Antibody substitutions against a stress-response A/B barrel protein

The target was a stress-response A/B barrel domain-containing protein from Actinomycetota.

Target sequence: MIRNVVLAKLKTGYDVAEVEQIQQGLRNLDCPGTRRYTVGSDAGLREGNWDFVIVADFEDTAAYQGYDEDTEHNRLRSRLAPFIDQVARAQFELPDS

Starting antibody Fv, numbered sequentially along its heavy (H:) and light (L:) chains: VH: EVQLVQSGAEVKKPGSSVKVSCKASGYDFTKHNIHWVRQAPGQGLEWIGEIGPKRGNTKYNQKFKDRATLTVDKSTSTAYMELSSLRSEDTAVYYCARLLGGYFYRVLDVWGQGTLVTVSS VL: DIQMTQSPSSVSASVGDRVTITCKASQSISIFLAWYQQKPGKSPKLLIYKGSSLASGVPSRFSDSGSGTDFTLTISSLQPEDFATYFCQQHFGSPFTFGGGTKVEIK

Folding the sequences together gives this model.
């Protein structure tokens, strides 16, 4: 199983309503092999945190690749781009259970 | 210095196969996908496919899916493209190129010098 | 597949001229366009990606503009070394697709 993690820092004055609509679009994706998809804004528990998080689990690398190439996902990614200051990302393997 | 050095020009008969090598140096070979693009004489660029050197995962342009095979040898930092069932319209310069990938971009920042493959009867 | 239509197919201009090349996508690709330069007998060289980022060593006279479907590469003051063919490439979707190229010739 592959876990995908994305952290984003948003630009000052970003369109809050548009980012929330994009997050909802991401939650509504129907990419084959997605086991879990969680996206949301930082909870504000500590100063200096980044703003926006995606955590998603895919059954294998092919499922991740299908998600990464998905047209609707990439349309949402492109809508998000104007609001992004920085992005950090990684994918790592989880043990099979 | 980041470099991709390709194997030399080849002359092939129709129906045969060709295997082009692409040796990478000057960077961590496992961190960048290798893409293959061809250019027929006097023509534009056509994407063939890509390979991830860490896991060997491939993706092909549907046009080439049944004839192209992309492989890597991590121990020599070398990528390979094999094209089978060659036709005269496969005459082109074949390039390997390194992907510079971020969250919002996938661009080919370093290109090999190209390998001319001539298919003639 | 996303088709990239590039125009003009060639342009003849003098050193110092402002040269504009256009690229049109068959569907929206947002800002996900890159430009490449190819000199005769050489491999392509990345110029600009992510809408405005210049590749390492690329002169500031090169700029791009546009988003969605319509994109422009501008050379603000053409130099003798800018004599080349220029290609756009979309990196929004798979497969990667390229424009047909624009040959810039010096009068």
């Amino acid at each position: 199983m592959i876990r995908n993690v994305v952290l984003a820092k948003l630009k000052t004055g970003y369109d809050v309503a548009e980012v929330e609509q994009i997050q909802q679009g991401l939650r509504n994706l129907d990419c084959p092999g997605t086991r879990r998809y969680t996206v949301g804004s930082d909870a504000g528990l500590r100063e200096g945190n980044w703003d926006f998080v995606i955590v998603a689990d895919f059954e294998d690398t092919a499922a991740y690749q299908g998600y990464d190439e998905d047209t609707e996902h990439n349309r949402l990614r492109s809508r998000l781009a104007p609001f992004i200051d920085q992005v950090a990302r990684a994918q790592f393997e989880l043990p099979d259970s | 210095e980041v470099q991709l050095v390709q194997s030399g020009a080849e002359v092939k008969k129709p129906g045969s196969s060709v295997k082009v090598s692409c040796k990478a140096s000057g960077y961590d070979f496992t961190k960048h996908n290798i893409h293959w693009v061809r250019q027929a004489p006097g023509q534009g660029l056509e994407w063939i496919g890509e390979i991830g050197p860490k896991r060997g995962n491939t993706k092909y342009n549907q046009k080439f899916k049944d004839r192209a095979t992309l492989t890597v040898d991590k121990s020599t930092s070398t990528a390979y493209m094999e094209l089978s069932s060659l036709r005269s319209e496969d005459t082109a310069v074949y390039y390997c190129a390194r992907l510079l990938g971020g969250y919002f971009y996938r661009v080919l920042d370093v290109w090999g010098q190209g390998t001319l493959v001539t298919v003639s009867s | 597949d996303i088709q990239m239509t590039q125009s003009p197919s060639s342009v003849s201009a003098s050193v110092g001229d402002r040269v504009t090349i256009t690229c049109k996508a068959s569907q929206s690709i947002s800002i996900f366009l890159a430009w490449y330069q190819q000199k005769p007998g050489k491999s392509p060289k990345l110029l600009i990606y992510k809408g405005s980022s210049l590749a390492s060593g690329v002169p500031s006279r090169f700029s791009d503009s546009g988003s969605g479907t319509d994109f422009t590469l501008t050379i603000s003051s053409l130099q003798p070394e800018d004599f080349a063919t220029y290609f756009c490439q979309q990196h929004f979707g798979s497969p990667f697709t390229f424009g047909g190229g624009t040959k810039v010739e010096i009068k």

All structures and binding changes were computed rather than measured, reflecting how a structure prediction model judged each variant's interface.

Trial 1 changed L:phenylalanine 32 to leucine in CDR-L1, where the ring lay against target Ser78. Predicted binding was reduced. The variant could not be placed reliably on the target, so its contacts were unknown, but leucine may have been a poor substitute for a broad, flat ring.

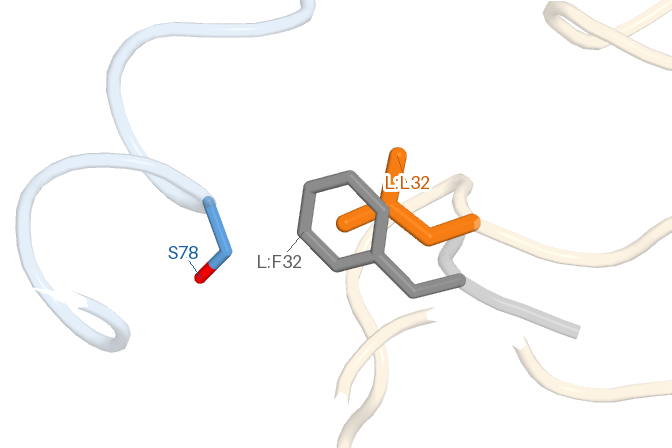
L:phenylalanine 32 to leucine beside target Ser78, with the old side chain gray, the new one orange and the target blue. Only one of the repeated predictions is pictured each time, with dashes for its possible hydrogen bonds; the text goes by what most predictions agree on, which may be fewer bonds.

Trial 2 changed H:glycine 102 to glutamate in CDR-H3, at a position that grazed target Arg89. The variant ranked lower than the start and had no dependable binding pose. Although the charges looked complementary, the loop may have needed the small size or backbone freedom of glycine.

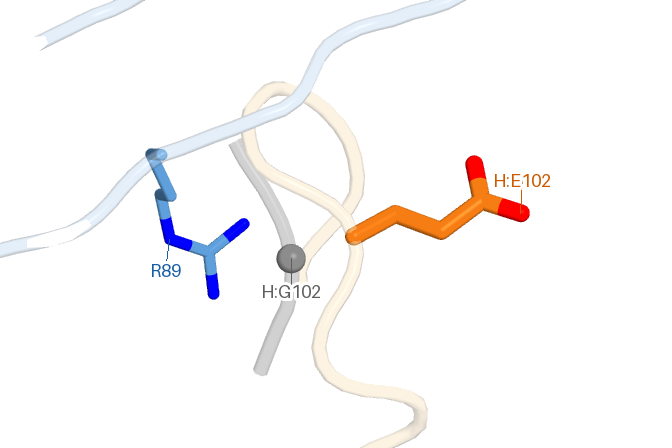
H:glycine 102 to glutamate, with target Arg89.

Trial 3 changed L:serine 30 to alanine in CDR-L1. The serine had made only glancing contact with target Ser78. The substitution was predicted to be advantageous, and this variant became the running best. Alanine brushed target Asn74 and Ser78, contacts too slight to explain the gain.

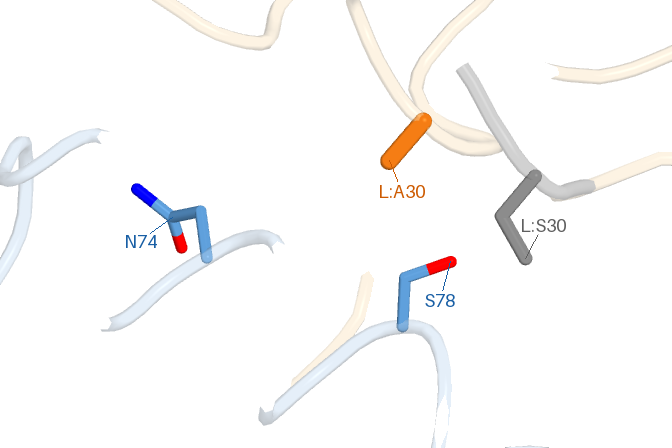
L:serine 30 to alanine, with target Asn74 and Ser78.

Trial 4 changed L:phenylalanine 92 to histidine in CDR-L3, where the ring rested on target Thr71 and Asn74. Predicted affinity fell sharply, and no reliable pose emerged. Histidine is also aromatic, but being smaller and more polar, it probably covered this helical surface less well.

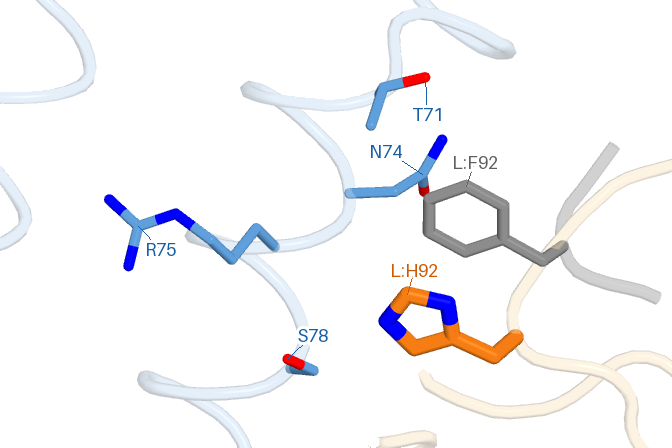
L:phenylalanine 92 to histidine, with target Thr71, Asn74, Arg75 and Ser78.

Trial 5 changed H:tyrosine 103 to glutamine in CDR-H3. The tyrosine packed against target Val6, Arg77, Val87 and Arg89 and made a backbone hydrogen bond to Arg77. The result was a large predicted loss, with the antibody's placement left uncertain. A flexible, polar amide presumably could not replace a ring lying among valines and the hydrocarbon stems of arginines.

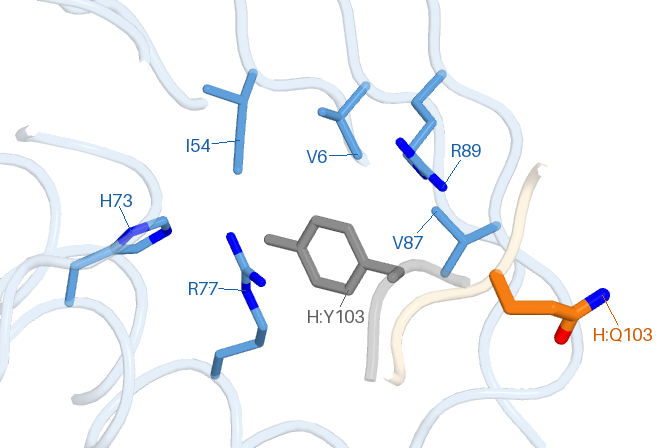
H:tyrosine 103 to glutamine, overlaid on the earlier design's pose, with target Val6, Arg77, Val87 and Arg89.

Trial 6 combined H:arginine 55 to phenylalanine with H:tyrosine 103 to tryptophan. The arginine, in CDR-H2, formed a salt bridge with target Glu93, and the tyrosine occupied the site just described. The pair ranked far lower than the running best and yielded no trustworthy complex. The lost charge pair or the bulkier ring could have been responsible.

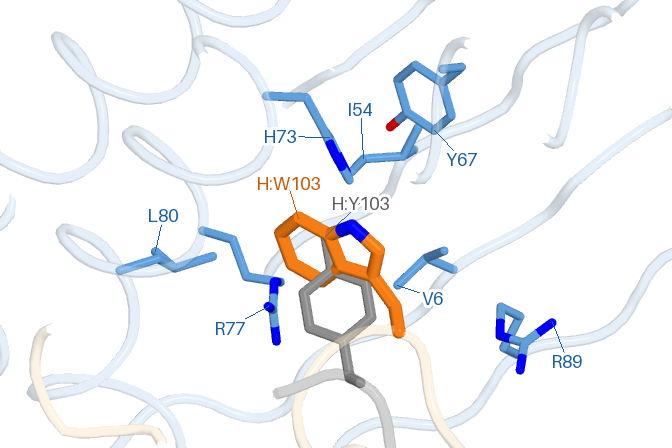
H:tyrosine 103 to tryptophan, with target Val6, Ile54, Arg77 and Leu80.

Trial 7 changed H:glycine 101 to aspartate and L:alanine 30 to glutamate. The glycine, in CDR-H3, made a backbone hydrogen bond to target Arg89, while the alanine skimmed target Asn74 and Ser78. Predicted binding improved, and both substitutions were carried forward. H:Asp101 formed a salt bridge with target Arg89, to which H:Gly102 gained a backbone hydrogen bond. L:Glu30 lay against target Arg75 and Ser78 and formed a salt bridge with Arg75. Pairing acids with target arginines probably helped, though neither substitution could be credited alone.

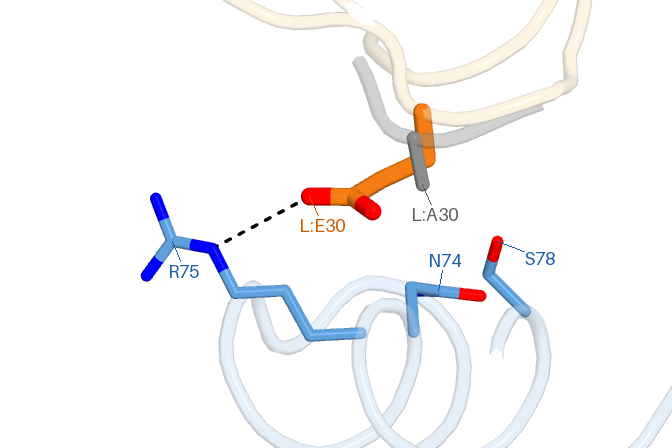
L:alanine 30 to glutamate, with target Asn74, Arg75 and Ser78.

Trial 8 changed H:arginine 55 to tyrosine and H:tyrosine 103 to tryptophan. The arginine still paired with target Glu93, and H:Tyr103 sat against target Val6, Arg77 and Val87. Together they were predicted to be damaging. H:Tyr55 found no stable contact. H:Trp103 reached additionally to target Ile54 and Leu80 but lacked the backbone hydrogen bond to Arg77, and H:Gly102 lost its bond to target Arg89. The larger ring may have displaced the loop backbone, although its effect was not isolated.

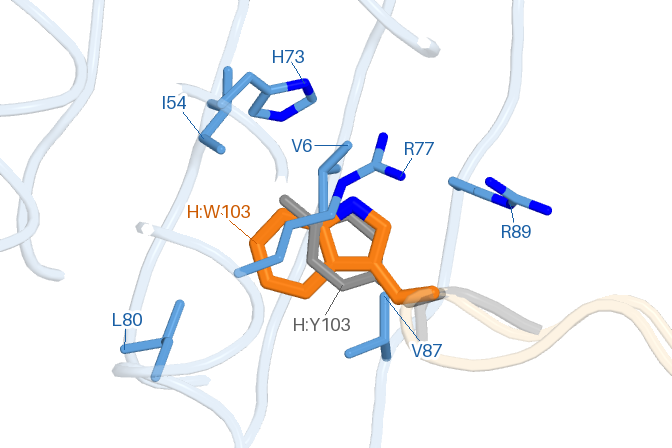
H:tyrosine 103 to tryptophan, with target Val6, Ile54, Arg77, Leu80 and Val87.

Trial 9 changed H:lysine 59 to arginine, H:arginine 106 to asparagine and L:phenylalanine 32 to glutamine. The lysine, in CDR-H2, formed a salt bridge with target Glu69, H:Arg106 in CDR-H3 had no consistent partner, and the phenylalanine covered target Asn74 and Ser78. Predicted binding was greatly reduced, and the pose was unresolved. Losing the ring was a plausible contributor, given trial 1.

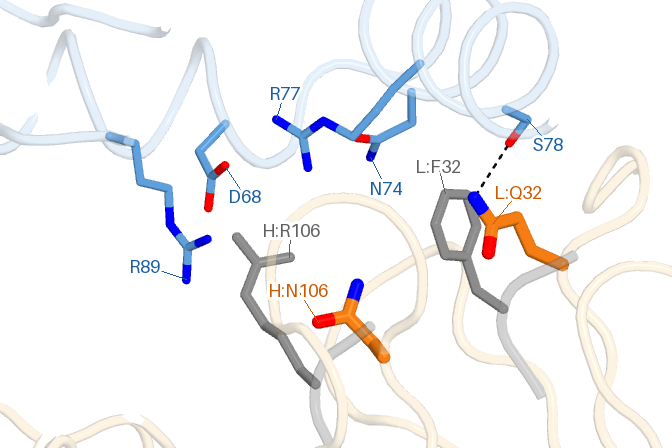
L:phenylalanine 32 to glutamine and H:arginine 106 to asparagine, with target Asp68, Asn74, Arg77 and Ser78.

Trial 10 changed H:aspartate 101 to arginine, L:glutamate 30 to tyrosine and L:phenylalanine 32 to threonine. The acids had paired with target Arg89 and Arg75, respectively, and the ring lay on target Asn74 and Ser78. This variant ranked far lower and could not be positioned with confidence. Lost salt bridges, lost packing and a positive charge near target Arg89 were all possible causes.

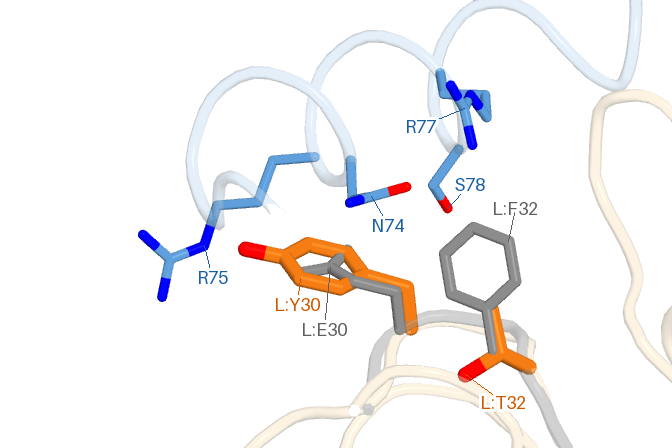
L:glutamate 30 to tyrosine and L:phenylalanine 32 to threonine, overlaid on the earlier design's pose, with target Asn74, Arg75 and Ser78.

Trial 11 changed H:glycine 52 to isoleucine at a CDR-H2 position with no lasting target contact. The substitution was predicted to be tolerated, ranking about level with the running best, and was not kept. Isoleucine just reached target Gln65, suggesting room for a side chain but little added packing.

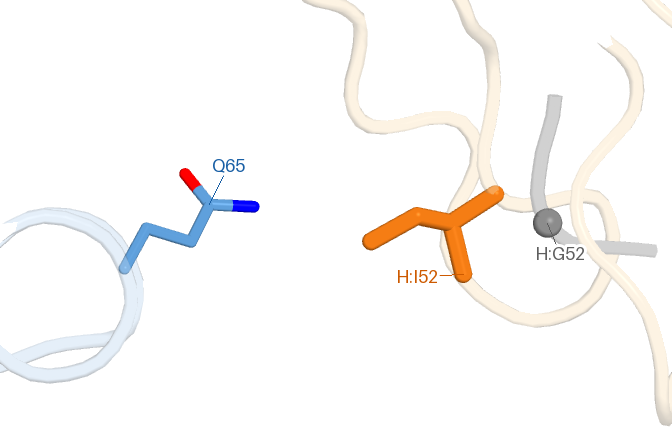
H:glycine 52 to isoleucine, with target Gln65.

Trial 12 changed L:phenylalanine 32 to isoleucine, replacing the ring on target Asn74 and Ser78. A large predicted loss followed. Isoleucine kept only the Ser78 contact, while neighboring L:Ile31 lost its own packing there. L:Phe92 gained contact with target Arg75, and the backbone hydrogen bond to target Arg89 moved from H:Gly102 to H:Asp101. Hydrophobicity alone seemed insufficient without the ring's shape.

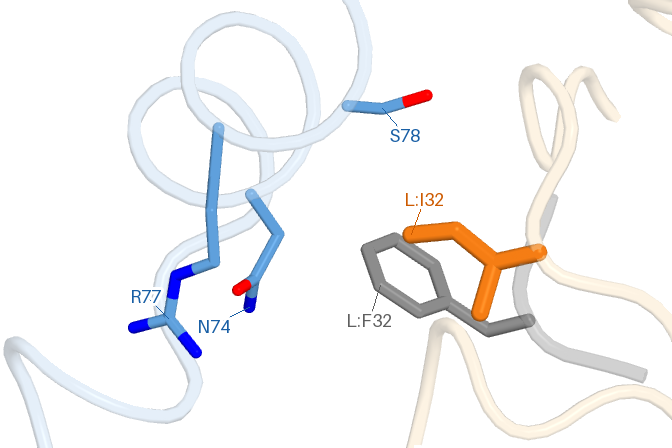
L:phenylalanine 32 to isoleucine, with target Asn74, Arg77 and Ser78.

Trial 13 paired H:phenylalanine 104 to tyrosine with L:phenylalanine 32 to arginine. H:Phe104, in CDR-H3, nestled against target Arg77, Ala81, Ile84 and Val87, and L:Phe32 against target Asn74 and Ser78. Predicted affinity fell steeply, leaving no credible pose. A hydroxyl may have suited the largely nonpolar patch poorly, but the light-chain substitution could have accounted for the loss by itself.

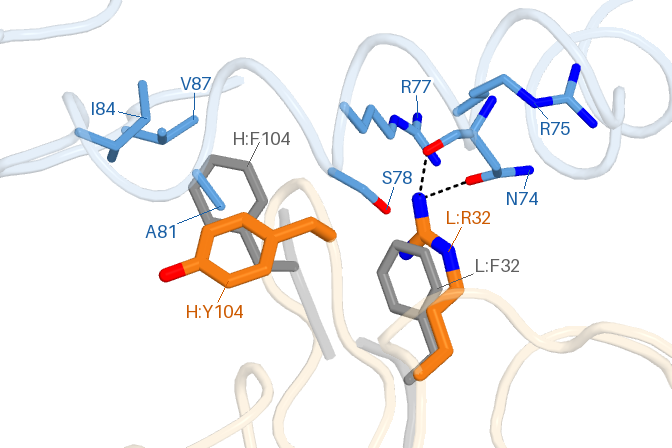
H:phenylalanine 104 to tyrosine and L:phenylalanine 32 to arginine, with target Asn74, Arg77, Ser78, Ala81, Ile84 and Val87.

Trial 14 changed H:asparagine 33 to glutamine in CDR-H1, H:glycine 52 to isoleucine and H:aspartate 101 to serine. Of the old residues, only the aspartate had a stable contact, its salt bridge with target Arg89. The combination brought a predicted gain and became the running best. H:Gln33 had no regular partner, H:Ile52 packed against target Gln65, and H:Ser101 made both backbone and side-chain hydrogen bonds with target Arg89. Elsewhere, H:Arg55 and H:Asn57 gained contacts with target Thr61, and H:Lys59 packed against target Glu69, while H:Gly102 lost its backbone bond and L:Glu30 its salt bridge. Closer seating of CDR-H2 may have helped, but no single substitution could take the credit.

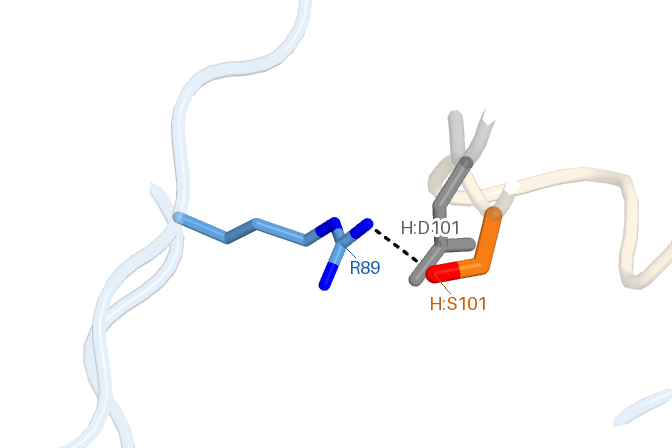
H:aspartate 101 to serine, with target Arg89.

Trial 15 changed H:arginine 55 to tyrosine alone. The arginine had a hydrogen bond to target Thr61 and a salt bridge with target Glu93. Predicted affinity rose, and the substitution was kept. Tyrosine packed against both residues and hydrogen-bonded to Glu93, while H:Asn57 exchanged packing for a hydrogen bond to Thr61. A ring with a polar tip apparently served better here than a charge. In hindsight this pointed to tryptophan as the problem in trial 8, although the surrounding sequence differed.

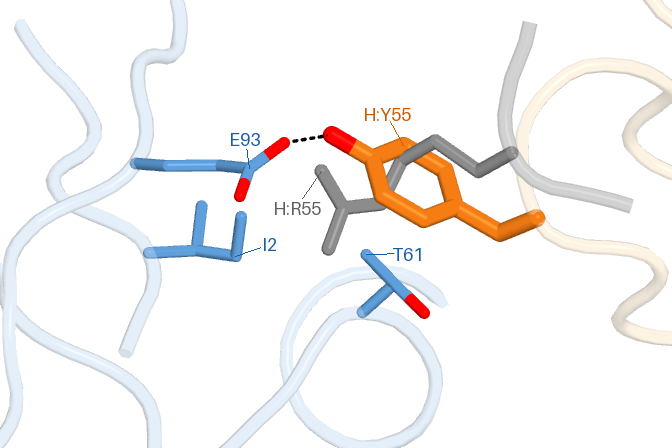
H:arginine 55 to tyrosine, with target Ile2, Thr61 and Glu93.

Trial 16 changed L:phenylalanine 32 to arginine alone, with the ring still resting on target Asn74 and Ser78. This was predicted to be severely damaging. Arginine lay against Asn74 and hydrogen-bonded to Ser78, but brought its positive charge close to target Arg77. L:Glu30 and L:Ile31 lost interactions with target Ser78, though H:Phe104 gained packing against target Val87. Repulsion probably added to the cost of removing the ring.

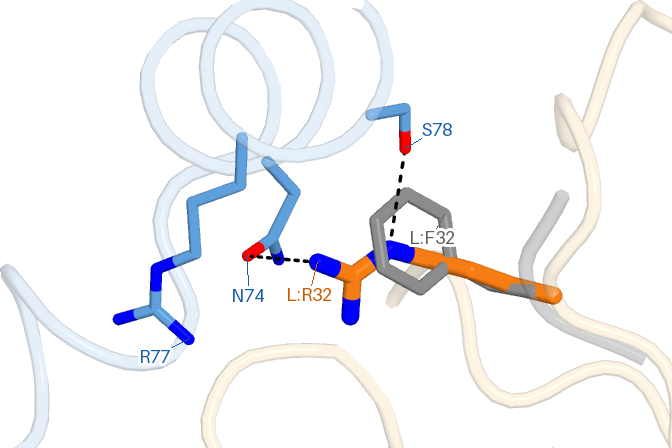
L:phenylalanine 32 to arginine, with target Asn74, Arg77 and Ser78.

Trial 17 changed H:glycine 102 to lysine, where the glycine lightly touched target Arg89. The variant ranked lower, even though lysine made a backbone hydrogen bond to that arginine. Since glutamate had also been unfavorable, a need for glycine's compactness or flexibility seemed a better explanation than charge.

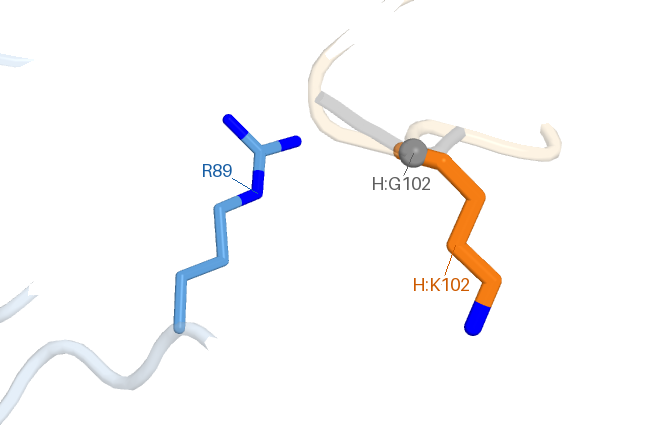
H:glycine 102 to lysine, with target Arg89.

The best design overall came from trial 15 and ranked far higher than the start, with a confidently predicted interface. It carried H:Gln33, H:Ile52, H:Tyr55, H:Ser101 and L:Glu30.

Final sequence: VH: EVQLVQSGAEVKKPGSSVKVSCKASGYDFTKHQIHWVRQAPGQGLEWIGEIIPKYGNTKYNQKFKDRATLTVDKSTSTAYMELSSLRSEDTAVYYCARLLSGYFYRVLDVWGQGTLVTVSS VL: DIQMTQSPSSVSASVGDRVTITCKASQSIEIFLAWYQQKPGKSPKLLIYKGSSLASGVPSRFSDSGSGTDFTLTISSLQPEDFATYFCQQHFGSPFTFGGGTKVEIK

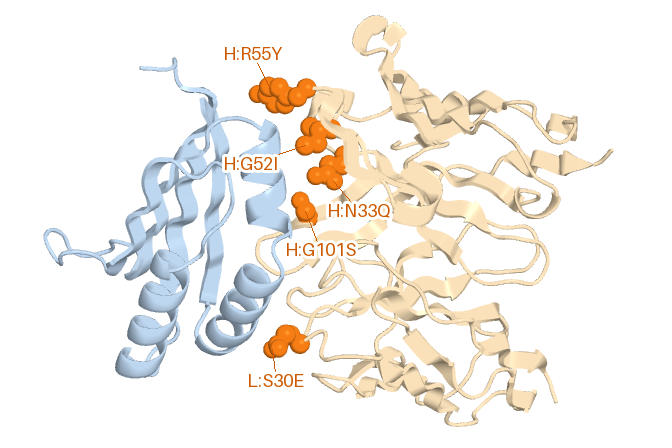
The whole final complex, with the target pale blue, the binder pale orange and side chains that differ from the start as orange spheres.

Against this target, the predictions favored an interface built on aromatic rings: H:Tyr103 on target Val6, Arg77 and Val87; H:Phe104 on target Arg77, Ala81 and Ile84; and L:Phe32 and L:Phe92 along the target helix from Thr71 to Ser78. Around them, they favored tyrosine at H:55 to meet target Thr61 and Glu93, and glycine at H:102. With support only from combined substitutions, they also favored a small hydrogen-bonding residue at H:101 for target Arg89, isoleucine at H:52 for target Gln65 and glutamate at L:30 near target Arg75. The positive side chains of H:Lys59 and H:Arg106 paired with target Glu69 in the final model, though neither was tested alone. The predictions argued against aliphatic or positive replacements for L:Phe32, histidine at L:92, glutamine and probably tryptophan at H:103, and a side chain of either charge at H:102.